Mutating an antibody Fv against ParE

The target is the plasmid stabilization system protein ParE from Bacteroidota.

Target sequence: MNYRLVILPKAKAEMADAVDWYELQQTKLGKRFISCVDKLFNIILKNPFQFSEKTPPFREALVSKFPYLIIYQINGNEIIVYSVFHTSQNPESWQNL

Starting Fv, numbered sequentially along each chain: VH: QVQLQESGPGLVEPSGTLSLTCAVSGGSISDAYGWTWVRQTPGTGLEWIGEIFLGRYISYNPSLKSRVTISVDKSKNQFSLKLSSVIAADTAAYYCARWNYSPRLTDYWGQGTLVTVSS VL: DIQMTQSPSSLSASVGDRVSITCRASQNVRSNLNWYQQKPGKAPKLLINAGKNLQSGVPSRVSGSGSGTDFTLTISSLQSEDFATYYCQQIYRPPWTFGQGTKVEIK

Structure prediction before any mutation:
Amino acid sequence: MNYRLVILPKAKAEMADAVDWYELQQTKLGKRFISCVDKLFNIILKNPFQFSEKTPPFREALVSKFPYLIIYQINGNEIIVYSVFHTSQNPESWQNL
Amino acid sequence: QVQLQESGPGLVEPSGTLSLTCAVSGGSISDAYGWTWVRQTPGTGLEWIGEIFLGRYISYNPSLKSRVTISVDKSKNQFSLKLSSVIAADTAAYYCARWNYSPRLTDYWGQGTLVTVSS
Amino acid sequence: DIQMTQSPSSLSASVGDRVSITCRASQNVRSNLNWYQQKPGKAPKLLINAGKNLQSGVPSRVSGSGSGTDFTLTISSLQSEDFATYYCQQIYRPPWTFGQGTKVEIK
């Protein structure tokens, strides 16, 4: 099945904020962050069911090397990314979407 | 301050390709924003065409997906729109924009350019 | 696609009037709705992000309310610079669809 990625505005805002924050800490660190996020998107696209529904109907996948979760749902052939969530923050920020 | 300027031919023949470029100054096309094309007609109003996010994640309006290409030229700090097989209904004002997804920040828009499809 | 319907299509008003514009989504968009102002020959200008977040430089007489499927833009005391066309846009699911616009004209 050919899935396509749909990144919602909240997730885009979180990715953008993270990239900006990491680039301020160290040159190219934001680029490394987004590279790890992109690798995880590709893993999800190959088999979106491999990560469990920890908070139904949402699935969670941990970004390698960074303390972020990709929060997504499968809707037909679409992988809807609701949040790219920092693991130290309150999960209620995305559970009420 | 970020500024956006559309450029390209104002007249396109039917069945031809509409081609526009948005030049970005005061910021980088690789910044974490939605680099967006929107068009406007009196009949259909405002219509989102598509966007590039982070200079790498492209999405298109499904109604135009078969005919539309959005691309980026990082060396010129520009992003572009191509719409193939144009018809009269593609006559519109075309805007490029930088959409900010954070509620704390604002959008930036070009001034728009009219493209007419006429035989 | 989520369809956005604005009401009214146009209205005539005087300086000092309170005006309200409604926007209805064809499905629940939570608070994911933007409002724009557009003057002739100009690009749209974002006024309100995500239902009620007033953008910098937008006067406090402009406010947004509502959630789910029904949203309202209110201008509490209309000024000469408020005569324009107003658009809503849902930002819940792509394609990011706009309402058809509401033209606010001087009486």
């Amino acid at each position: 099945m050919n899935y396509r990625l749909v990144i919602l505005p909240k997730a885009k805002a979180e990715m953008a904020d993270a990239v900006d924050w990491y680039e301020l800490q160290q040159t190219k660190l934001g680029k490394r962050f987004i590279s790890c996020v992109d690798k995880l998107f590709n893993i999800i696209l190959k088999n979106p069911f491999q990560f469990s529904e920890k908070t139904p109907p949402f699935r969670e996948a941990l970004v390698s090397k960074f303390p972020y979760l990709i929060i997504y749902q499968i809707n037909g052939n679409e992988i809807i990314v609701y949040s790219v969530f920092h693991t130290s923050q309150n999960p209620e920020s995305w559970q009420n979407l | 301050q970020v500024q956006l300027q559309e450029s390209g031919p104002g007249l396109v023949e039917p069945s031809g390709t509409l081609s526009l470029t948005c030049a970005v100054s005061g910021g980088s096309i690789s910044d974490a924003y939605g680099w967006t094309w929107v068009r406007q007609t009196p009949g259909t109003g405002l219509e989102w065409i598509g966007e590039i996010f982070l200079g790498r994640y492209i999405s298109y309006n499904p109604s135009l997906k078969s005919r539309v290409t959005i691309s980026v030229d990082k060396s010129k700090n520009q992003f572009s729109l191509k719409l193939s097989s144009v018809i009269a209904a593609d006559t519109a004002a075309y805007y490029c924009a930088r959409w900010n997804y954070s509620p704390r920040l604002t959008d930036y828009w070009g001034q728009g350019t009219l493209v007419t499809v006429s035989s | 696609d989520i369809q956005m319907t604005q009401s009214p299509s146009s209205l005539s008003a005087s300086v000092g009037d309170r005006v309200s514009i409604t926007c209805r989504a064809s499905q629940n968009v939570r608070s994911n709705l933007n409002w724009y102002q557009q003057k002739p020959g100009k690009a749209p200008k974002l006024l309100i992000n995500a239902g009620k977040n007033l953008q910098s430089g937008v006067p406090s007489r402009v406010s947004g309310s509502g959630s789910g499927t029904d949203f309202t833009l209110t201008i509490s005391s209309l000024q000469s610079e408020d005569f324009a066309t107003y658009y809503c846009q849902q930002i819940y699911r792509p394609p990011w669809t706009f309402g058809q616009g509401t033209k606010v004209e001087i009486k």

All structures and binding outcomes here are predictions, with no experimental measurement behind them.

Trial 1 makes VL Arg30Gln in CDR-L1, and predicted binding is essentially unchanged. The arginine rests against Leu97, the target's last residue, while the shorter glutamine makes no lasting contact. That peripheral contact seems to contribute little, and the starting design remains the template.

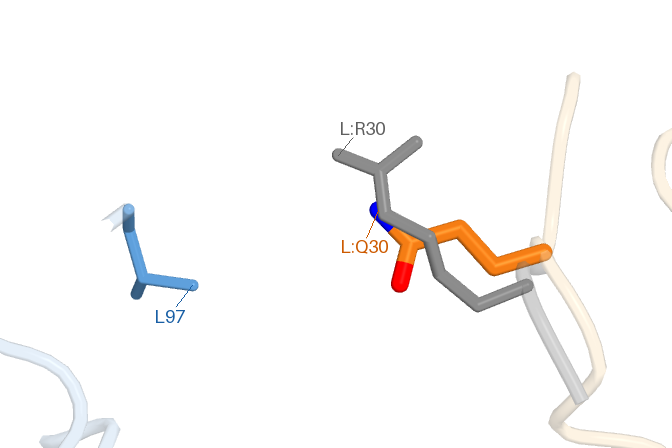
VL Arg30Gln near target Leu97, with the old side chain in gray, the new one in orange and the target in blue. In every panel, a dashed line is a polar contact in that particular model; the text follows the consensus of the predictions, so the two can differ.

Trial 2, VH Phe53Ile in CDR-H2, scores about level with the template. Phenylalanine lies against target Lys12 and Met15. Isoleucine keeps Lys12 and exchanges Met15 for Ile7 as the pose shifts, while VH Ala32 picks up Met15 and VH Leu54 reaches target Phe41. Another hydrophobic side chain can apparently serve here, but the mutation is not kept.

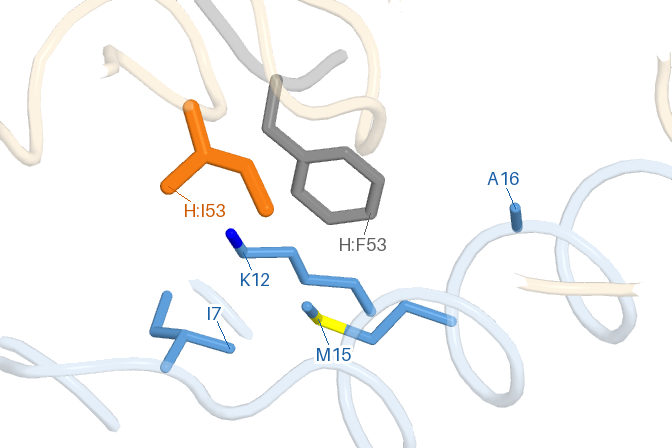
VH Phe53Ile with target Ile7, Lys12, Met15 and Ala16.

In trial 3, VH Ala32Asp in CDR-H1 reduces predicted binding. Alanine sits against Ala16 on a target helix, whereas aspartate only grazes target Lys31 and Ile34. The pose shifts, and VH Phe53 loses target Lys12. A carboxylate is costly to strip of water, so it is probably a poor match for this nonpolar spot. The template stays.

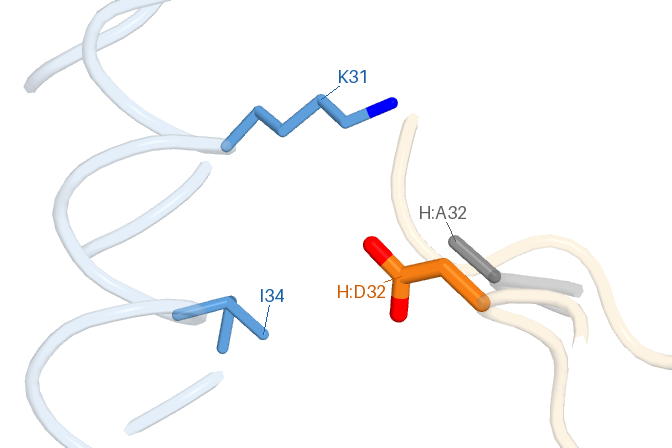
VH Ala32Asp with target Lys31 and Ile34, the old binder overlaid on the new pose.

Trial 4 tests VH Leu54Gly in CDR-H2, which is computed to be unfavorable. Leucine leans on target Ile34; glycine holds no contact, and the Fv adopts a different pose. Removing the side chain altogether both gives up packing and frees the backbone, and either could explain why this variant falls behind.

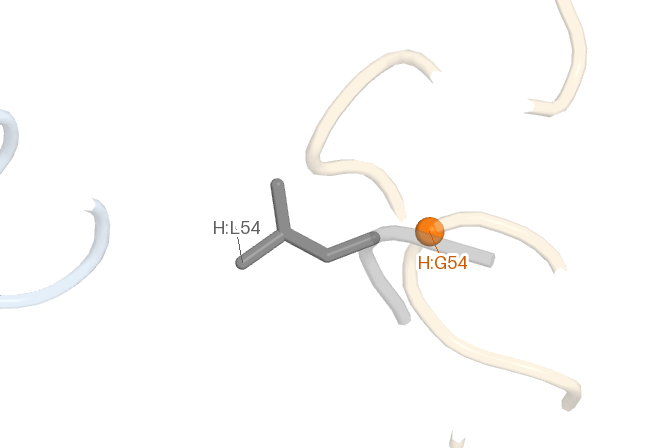
VH Leu54Gly, with the old binder overlaid on the new pose and no target residue close enough to draw.

Trial 5 combines VH Phe53Asn/Tyr101Phe with VL Arg93Ile and scores below the template. Asn53 hydrogen-bonds to target Lys12 in place of the ring's packing against Lys12 and Met15. In CDR-H3, Tyr101 covers target Pro9, Lys12 and Ala13, but Phe101 ends up on Ile34 in a shifted pose. In CDR-L3, Arg93 lies along target Leu8 and Tyr82 and hydrogen-bonds to the latter, while Ile93 merely brushes Ala13. With so much disturbed, no single mutation can be blamed, and none is kept.

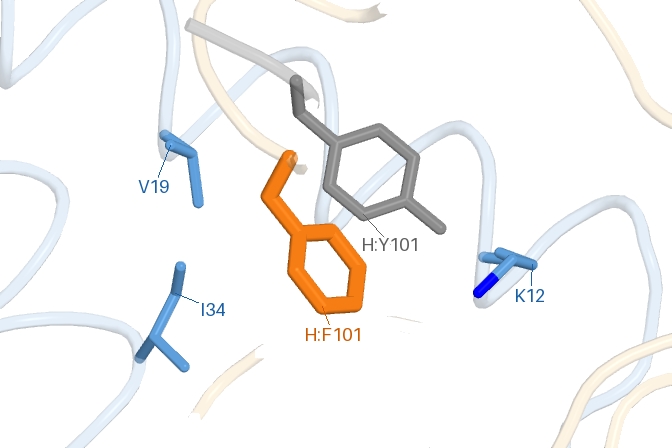
VH Tyr101Phe with target Lys12, Val19 and Ile34, the old binder overlaid on the new pose.

Trial 6 introduces VH Ala32Pro/Gly34Asp/Asn100Arg, and predicted binding is improved. Pro32 retains target Ala16 and adds Val19 and Ile34, bringing a compact nonpolar ring to the position where aspartate fared poorly. Gly34 in CDR-H1 and Asn100 in CDR-H3 previously made no persistent contact. Now Asp34 forms a salt bridge with target Lys12, which already pairs with VH Glu51, and Arg100 lies across Ala16 to form salt bridges with Asp17 and Asp20. VH Tyr101 gives up Lys12 and Ala13. Each new side chain complements the patch it faces, although their contributions cannot be separated. This variant becomes the template.

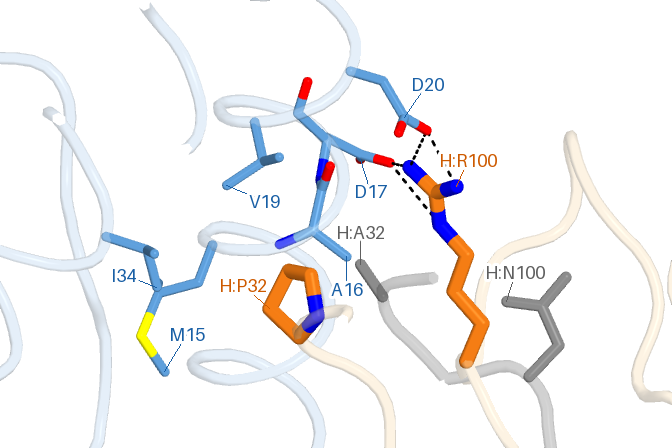
VH Ala32Pro/Asn100Arg with target Ala16, Asp17, Val19, Asp20 and Ile34.

In trial 7, VH Tyr101Arg is predicted to destabilize the complex. Both side chains touch target Pro9, but with arginine VL Arg93 loses target Tyr82 and VL Pro94 loses Val6. A flat ring may seat against the proline better than a flexible, charged chain does, helping to hold the neighboring light chain in place. Tyr101 is retained.

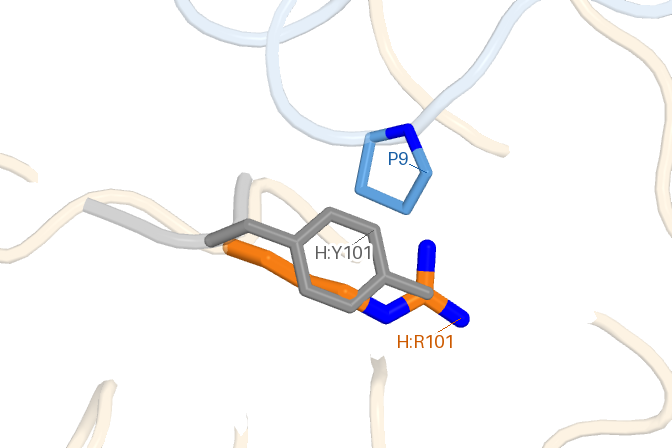
VH Tyr101Arg with target Pro9.

Trial 8 pairs VH Phe53Trp/Arg100Tyr with VL Tyr92Phe, leaving predicted binding about the same. Trp53 keeps the phenylalanine's contacts in this template, target Ile7, Lys12 and Met15, and extends to Ile34 and Phe41. Tyr100 still covers Ala16 but replaces the salt bridges to Asp17 and Asp20 with hydrogen bonds. Position 92 in CDR-L3 only skims target Leu8 either way. Extra hydrophobic burial may offset weaker charge pairing, or each change may be nearly neutral. The template does not change.

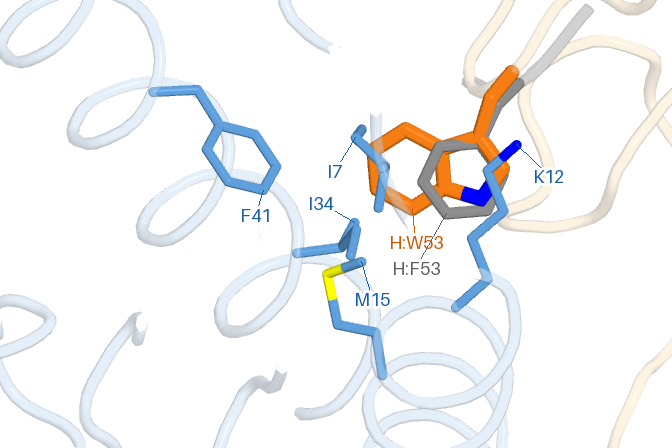
VH Phe53Trp with target Ile7, Lys12, Met15, Ile34 and Phe41.

Trial 9, VH Tyr33Gln/Glu51Ile/Ser59Arg, scores far below the template. The variant cannot be placed reliably on the target, so only the old contacts offer clues. Tyr33 in CDR-H1 lightly touches target Ala16 and Asp20. In CDR-H2, Glu51 forms its salt bridge with Lys12, and Ser59 lies near target Arg4. Removing a partner of Lys12 and putting an arginine beside another arginine are both plausible causes, though neither is tested alone. The variant is dropped.

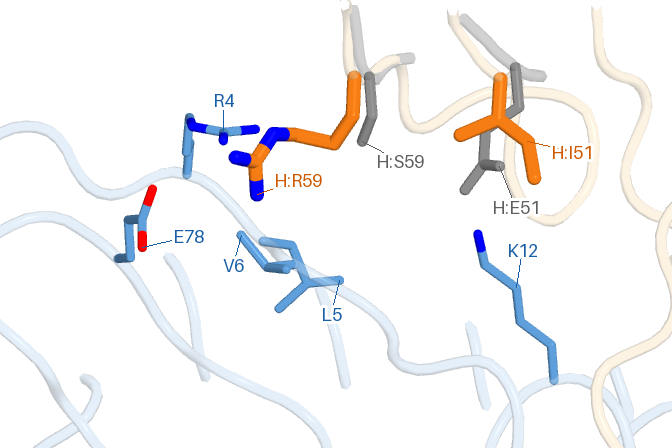
VH Ser59Arg/Glu51Ile overlaid on the earlier design's pose, with target Arg4, Leu5, Val6, Lys12 and Glu78.

Trial 10 makes VH Pro103Lys in CDR-H3, which is computed to be favorable. Proline has no regular contact, and lysine only just reaches target Asp17. Elsewhere, VH Tyr101 regains Lys12 and Ala13 and VL Tyr92 hydrogen-bonds to the backbone of target Leu97, while VH Pro32 and Leu54 lose some packing. These contacts do not clearly explain the gain. Positive charge near the acidic patch may help, as may releasing the loop from proline's constraint. Lys103 joins the template.

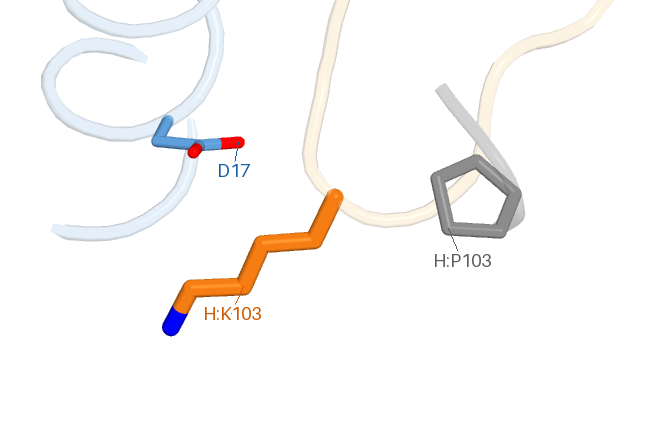
VH Pro103Lys with target Asp17, the old binder overlaid on the new pose.

With VH Leu54Thr/Tyr57Trp/Thr106Val in trial 11, predicted binding is reduced. Leu54 is by now only loosely in touch with target Met15, Ile34, Asp38 and Phe41, and threonine just grazes Ile34. Tyr57 in CDR-H2 lies against target Leu5, Ile7, Asp38 and Phe41 and hydrogen-bonds to Asp38; tryptophan preserves all this and adds Leu45. Position 106 in CDR-H3 stays off the target. VL Arg30 and Tyr92 lose hydrogen bonds to the target's C-terminal backbone, but VH Pro32 recovers Ala16 and Val19. The mixed changes give no clear reason for the decline, and the template stands.

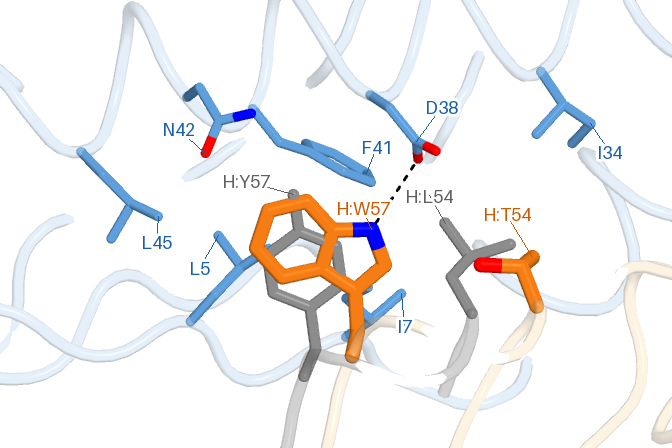
VH Tyr57Trp/Leu54Thr with target Leu5, Ile7, Ile34, Asp38, Phe41 and Leu45.

In trial 12, VH Phe53Asp/Leu54Tyr with VL Arg93Thr is predicted to destabilize the complex greatly. No trustworthy binding arrangement emerges. Aspartate replaces the ring that covers target Ile7, Lys12 and Met15, tyrosine adds bulk near Ile34 and Asp38, and threonine is probably too short to follow arginine along Leu8 and Tyr82. As in trial 5, a polar residue at VH 53 accompanies a loss, but both trials also replace VL Arg93, so the cause remains open. Nothing is carried forward.

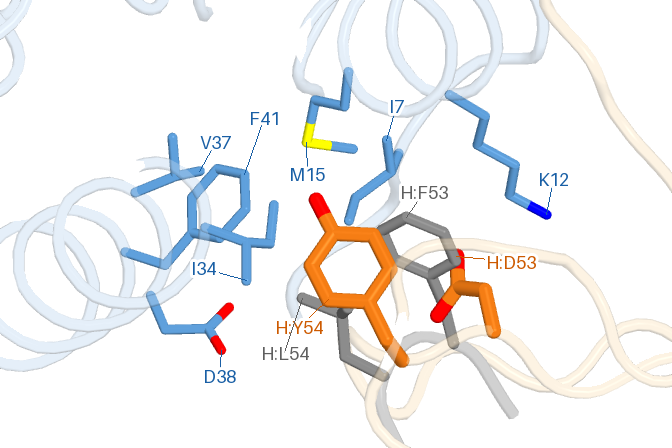
VH Leu54Tyr/Phe53Asp with target Ile7, Lys12, Met15, Ile34, Asp38 and Phe41.

Trial 13 combines VH Asp34Gln/Ser102Trp with VL Arg93Tyr and scores below the template. Neutral Gln34 forfeits the salt bridge to target Lys12 and hardly meets it. In CDR-H3, Ser102 sits lightly by target Ala13, Ala16 and Asp17, whereas tryptophan settles on Ala13. Tyr93 keeps Leu8 and trades Tyr82 for Ile80, hydrogen-bonding to target Glu78 instead of the Leu97 backbone. The lost charge pair is a reasonable suspect, though it is not isolated, and the template is retained.

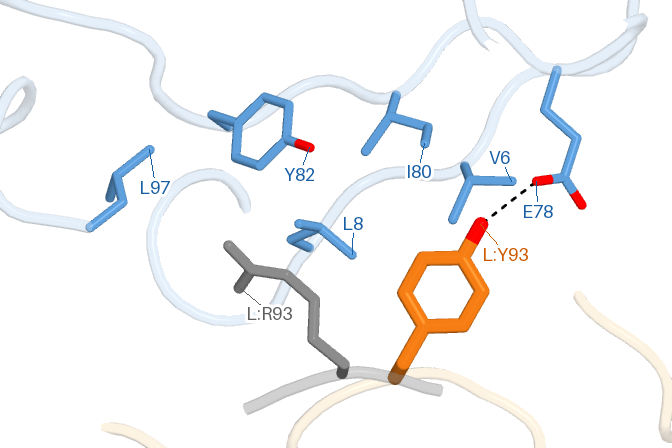
VL Arg93Tyr with target Leu8, Glu78, Ile80, Tyr82 and Leu97.

Trial 14 tests VH Leu54Thr/Tyr57Trp/Arg104Gly, and predicted binding is improved. Trp57 again extends the hydrophobic contact to target Leu45 while keeping the hydrogen bond to Asp38, which Thr54 only brushes. Arg104 in CDR-H3 paired with target Asp17 in the starting design but is disengaged in this template, as is its replacement. VH Arg100 regains its salt bridge to Asp17, and VH Pro32 returns to Ala16 and Val19.

Those gains also appear in trial 11, which shares the template and the first two mutations. The opposite outcomes therefore point to Arg104Gly helping, Thr106Val hurting, or both. Glycine might relieve crowding of positive charge near Arg100 and Lys103 or let the loop bend differently, but the contacts do not settle it. All three mutations enter the template.

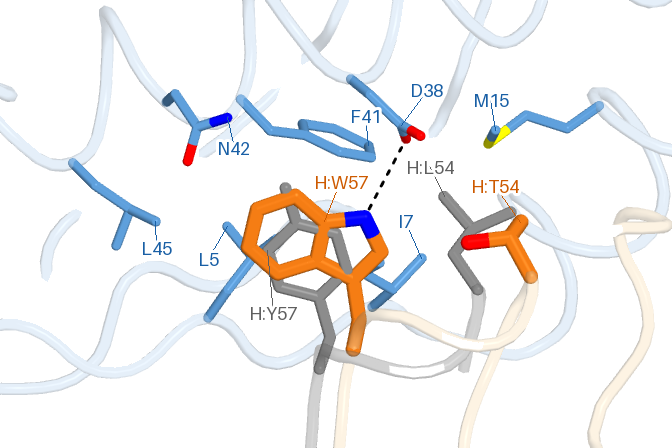
VH Tyr57Trp/Leu54Thr with target Leu5, Ile7, Asp38, Phe41 and Leu45.

Trial 15 makes VH Pro32Met/Arg100Ile with VL Arg93Glu, and predicted binding is sharply reduced. Met32 keeps target Ala16 and Ile34, exchanging Val19 for Met15. Ile100, however, loses Ala16 and the salt bridges to Asp17 and Asp20, and Glu93 lets go of Leu8 and Tyr82. Since position 32 stays engaged, the two arginine replacements are the likelier causes. The template is unchanged.

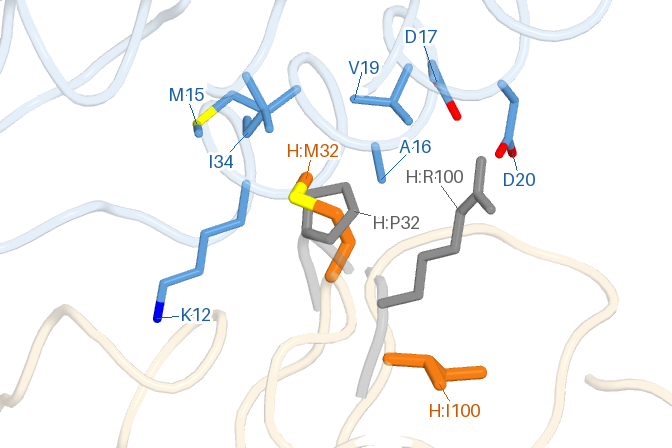
VH Pro32Met/Arg100Ile with target Met15, Ala16, Asp17, Val19, Asp20 and Ile34.

The best design overall comes from trial 14. It carries VH Ala32Pro/Gly34Asp/Leu54Thr/Tyr57Trp/Asn100Arg/Pro103Lys/Arg104Gly with the original VL, and its predicted binding is far better than that of the starting design, with a confidently modelled interface.

Final sequence: VH: QVQLQESGPGLVEPSGTLSLTCAVSGGSISDPYDWTWVRQTPGTGLEWIGEIFTGRWISYNPSLKSRVTISVDKSKNQFSLKLSSVIAADTAAYYCARWRYSKGLTDYWGQGTLVTVSS VL: DIQMTQSPSSLSASVGDRVSITCRASQNVRSNLNWYQQKPGKAPKLLINAGKNLQSGVPSRVSGSGSGTDFTLTISSLQSEDFATYYCQQIYRPPWTFGQGTKVEIK

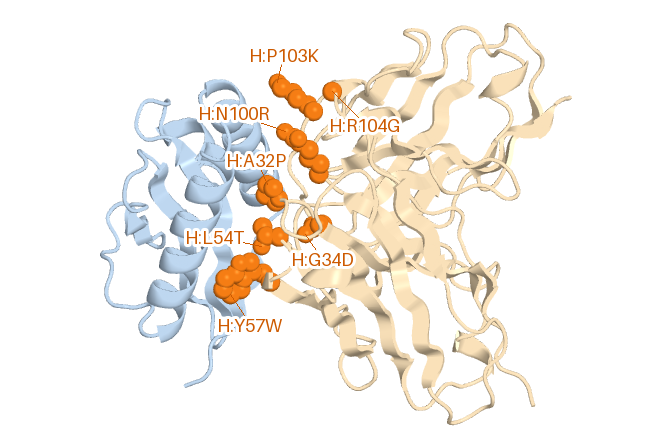
The whole final complex, with the target in pale blue, the binder in pale orange and side chains that differ from the start as orange spheres.

The predictions favor a binder that matches the charges along the target helix running from Pro9 to Asp20. Target Lys12 is met by acidic VH Asp34 and Glu51, and target Asp17 and Asp20 by VH Arg100, where a hydrogen-bonding tyrosine appears tolerable. Nearby, CDR-H3 does well with Lys103 and Gly104, although neither grips the target.

Around these charges, the predictions favor nonpolar packing: compact VH Pro32 against target Ala16, Val19 and Ile34, a hydrophobic residue at VH 53 over Ile7 and Met15, and a large aromatic at VH 57 that covers Leu5, Ile7 and Phe41 while donating a hydrogen bond to Asp38. VH Arg56 also pairs with Asp38. VH Tyr101 and VL Trp96 enclose target Pro9, and VL Arg93 lays its long side chain along Leu8 and Tyr82.

The single mutations argue against aspartate at VH 32, glycine at VH 54 and arginine at VH 101. Less certainly, because the evidence comes from combinations, the predictions disfavor a small polar residue at VH 53, a purely aliphatic one at VH 100, replacing VL Arg93, and removing either acidic partner of target Lys12.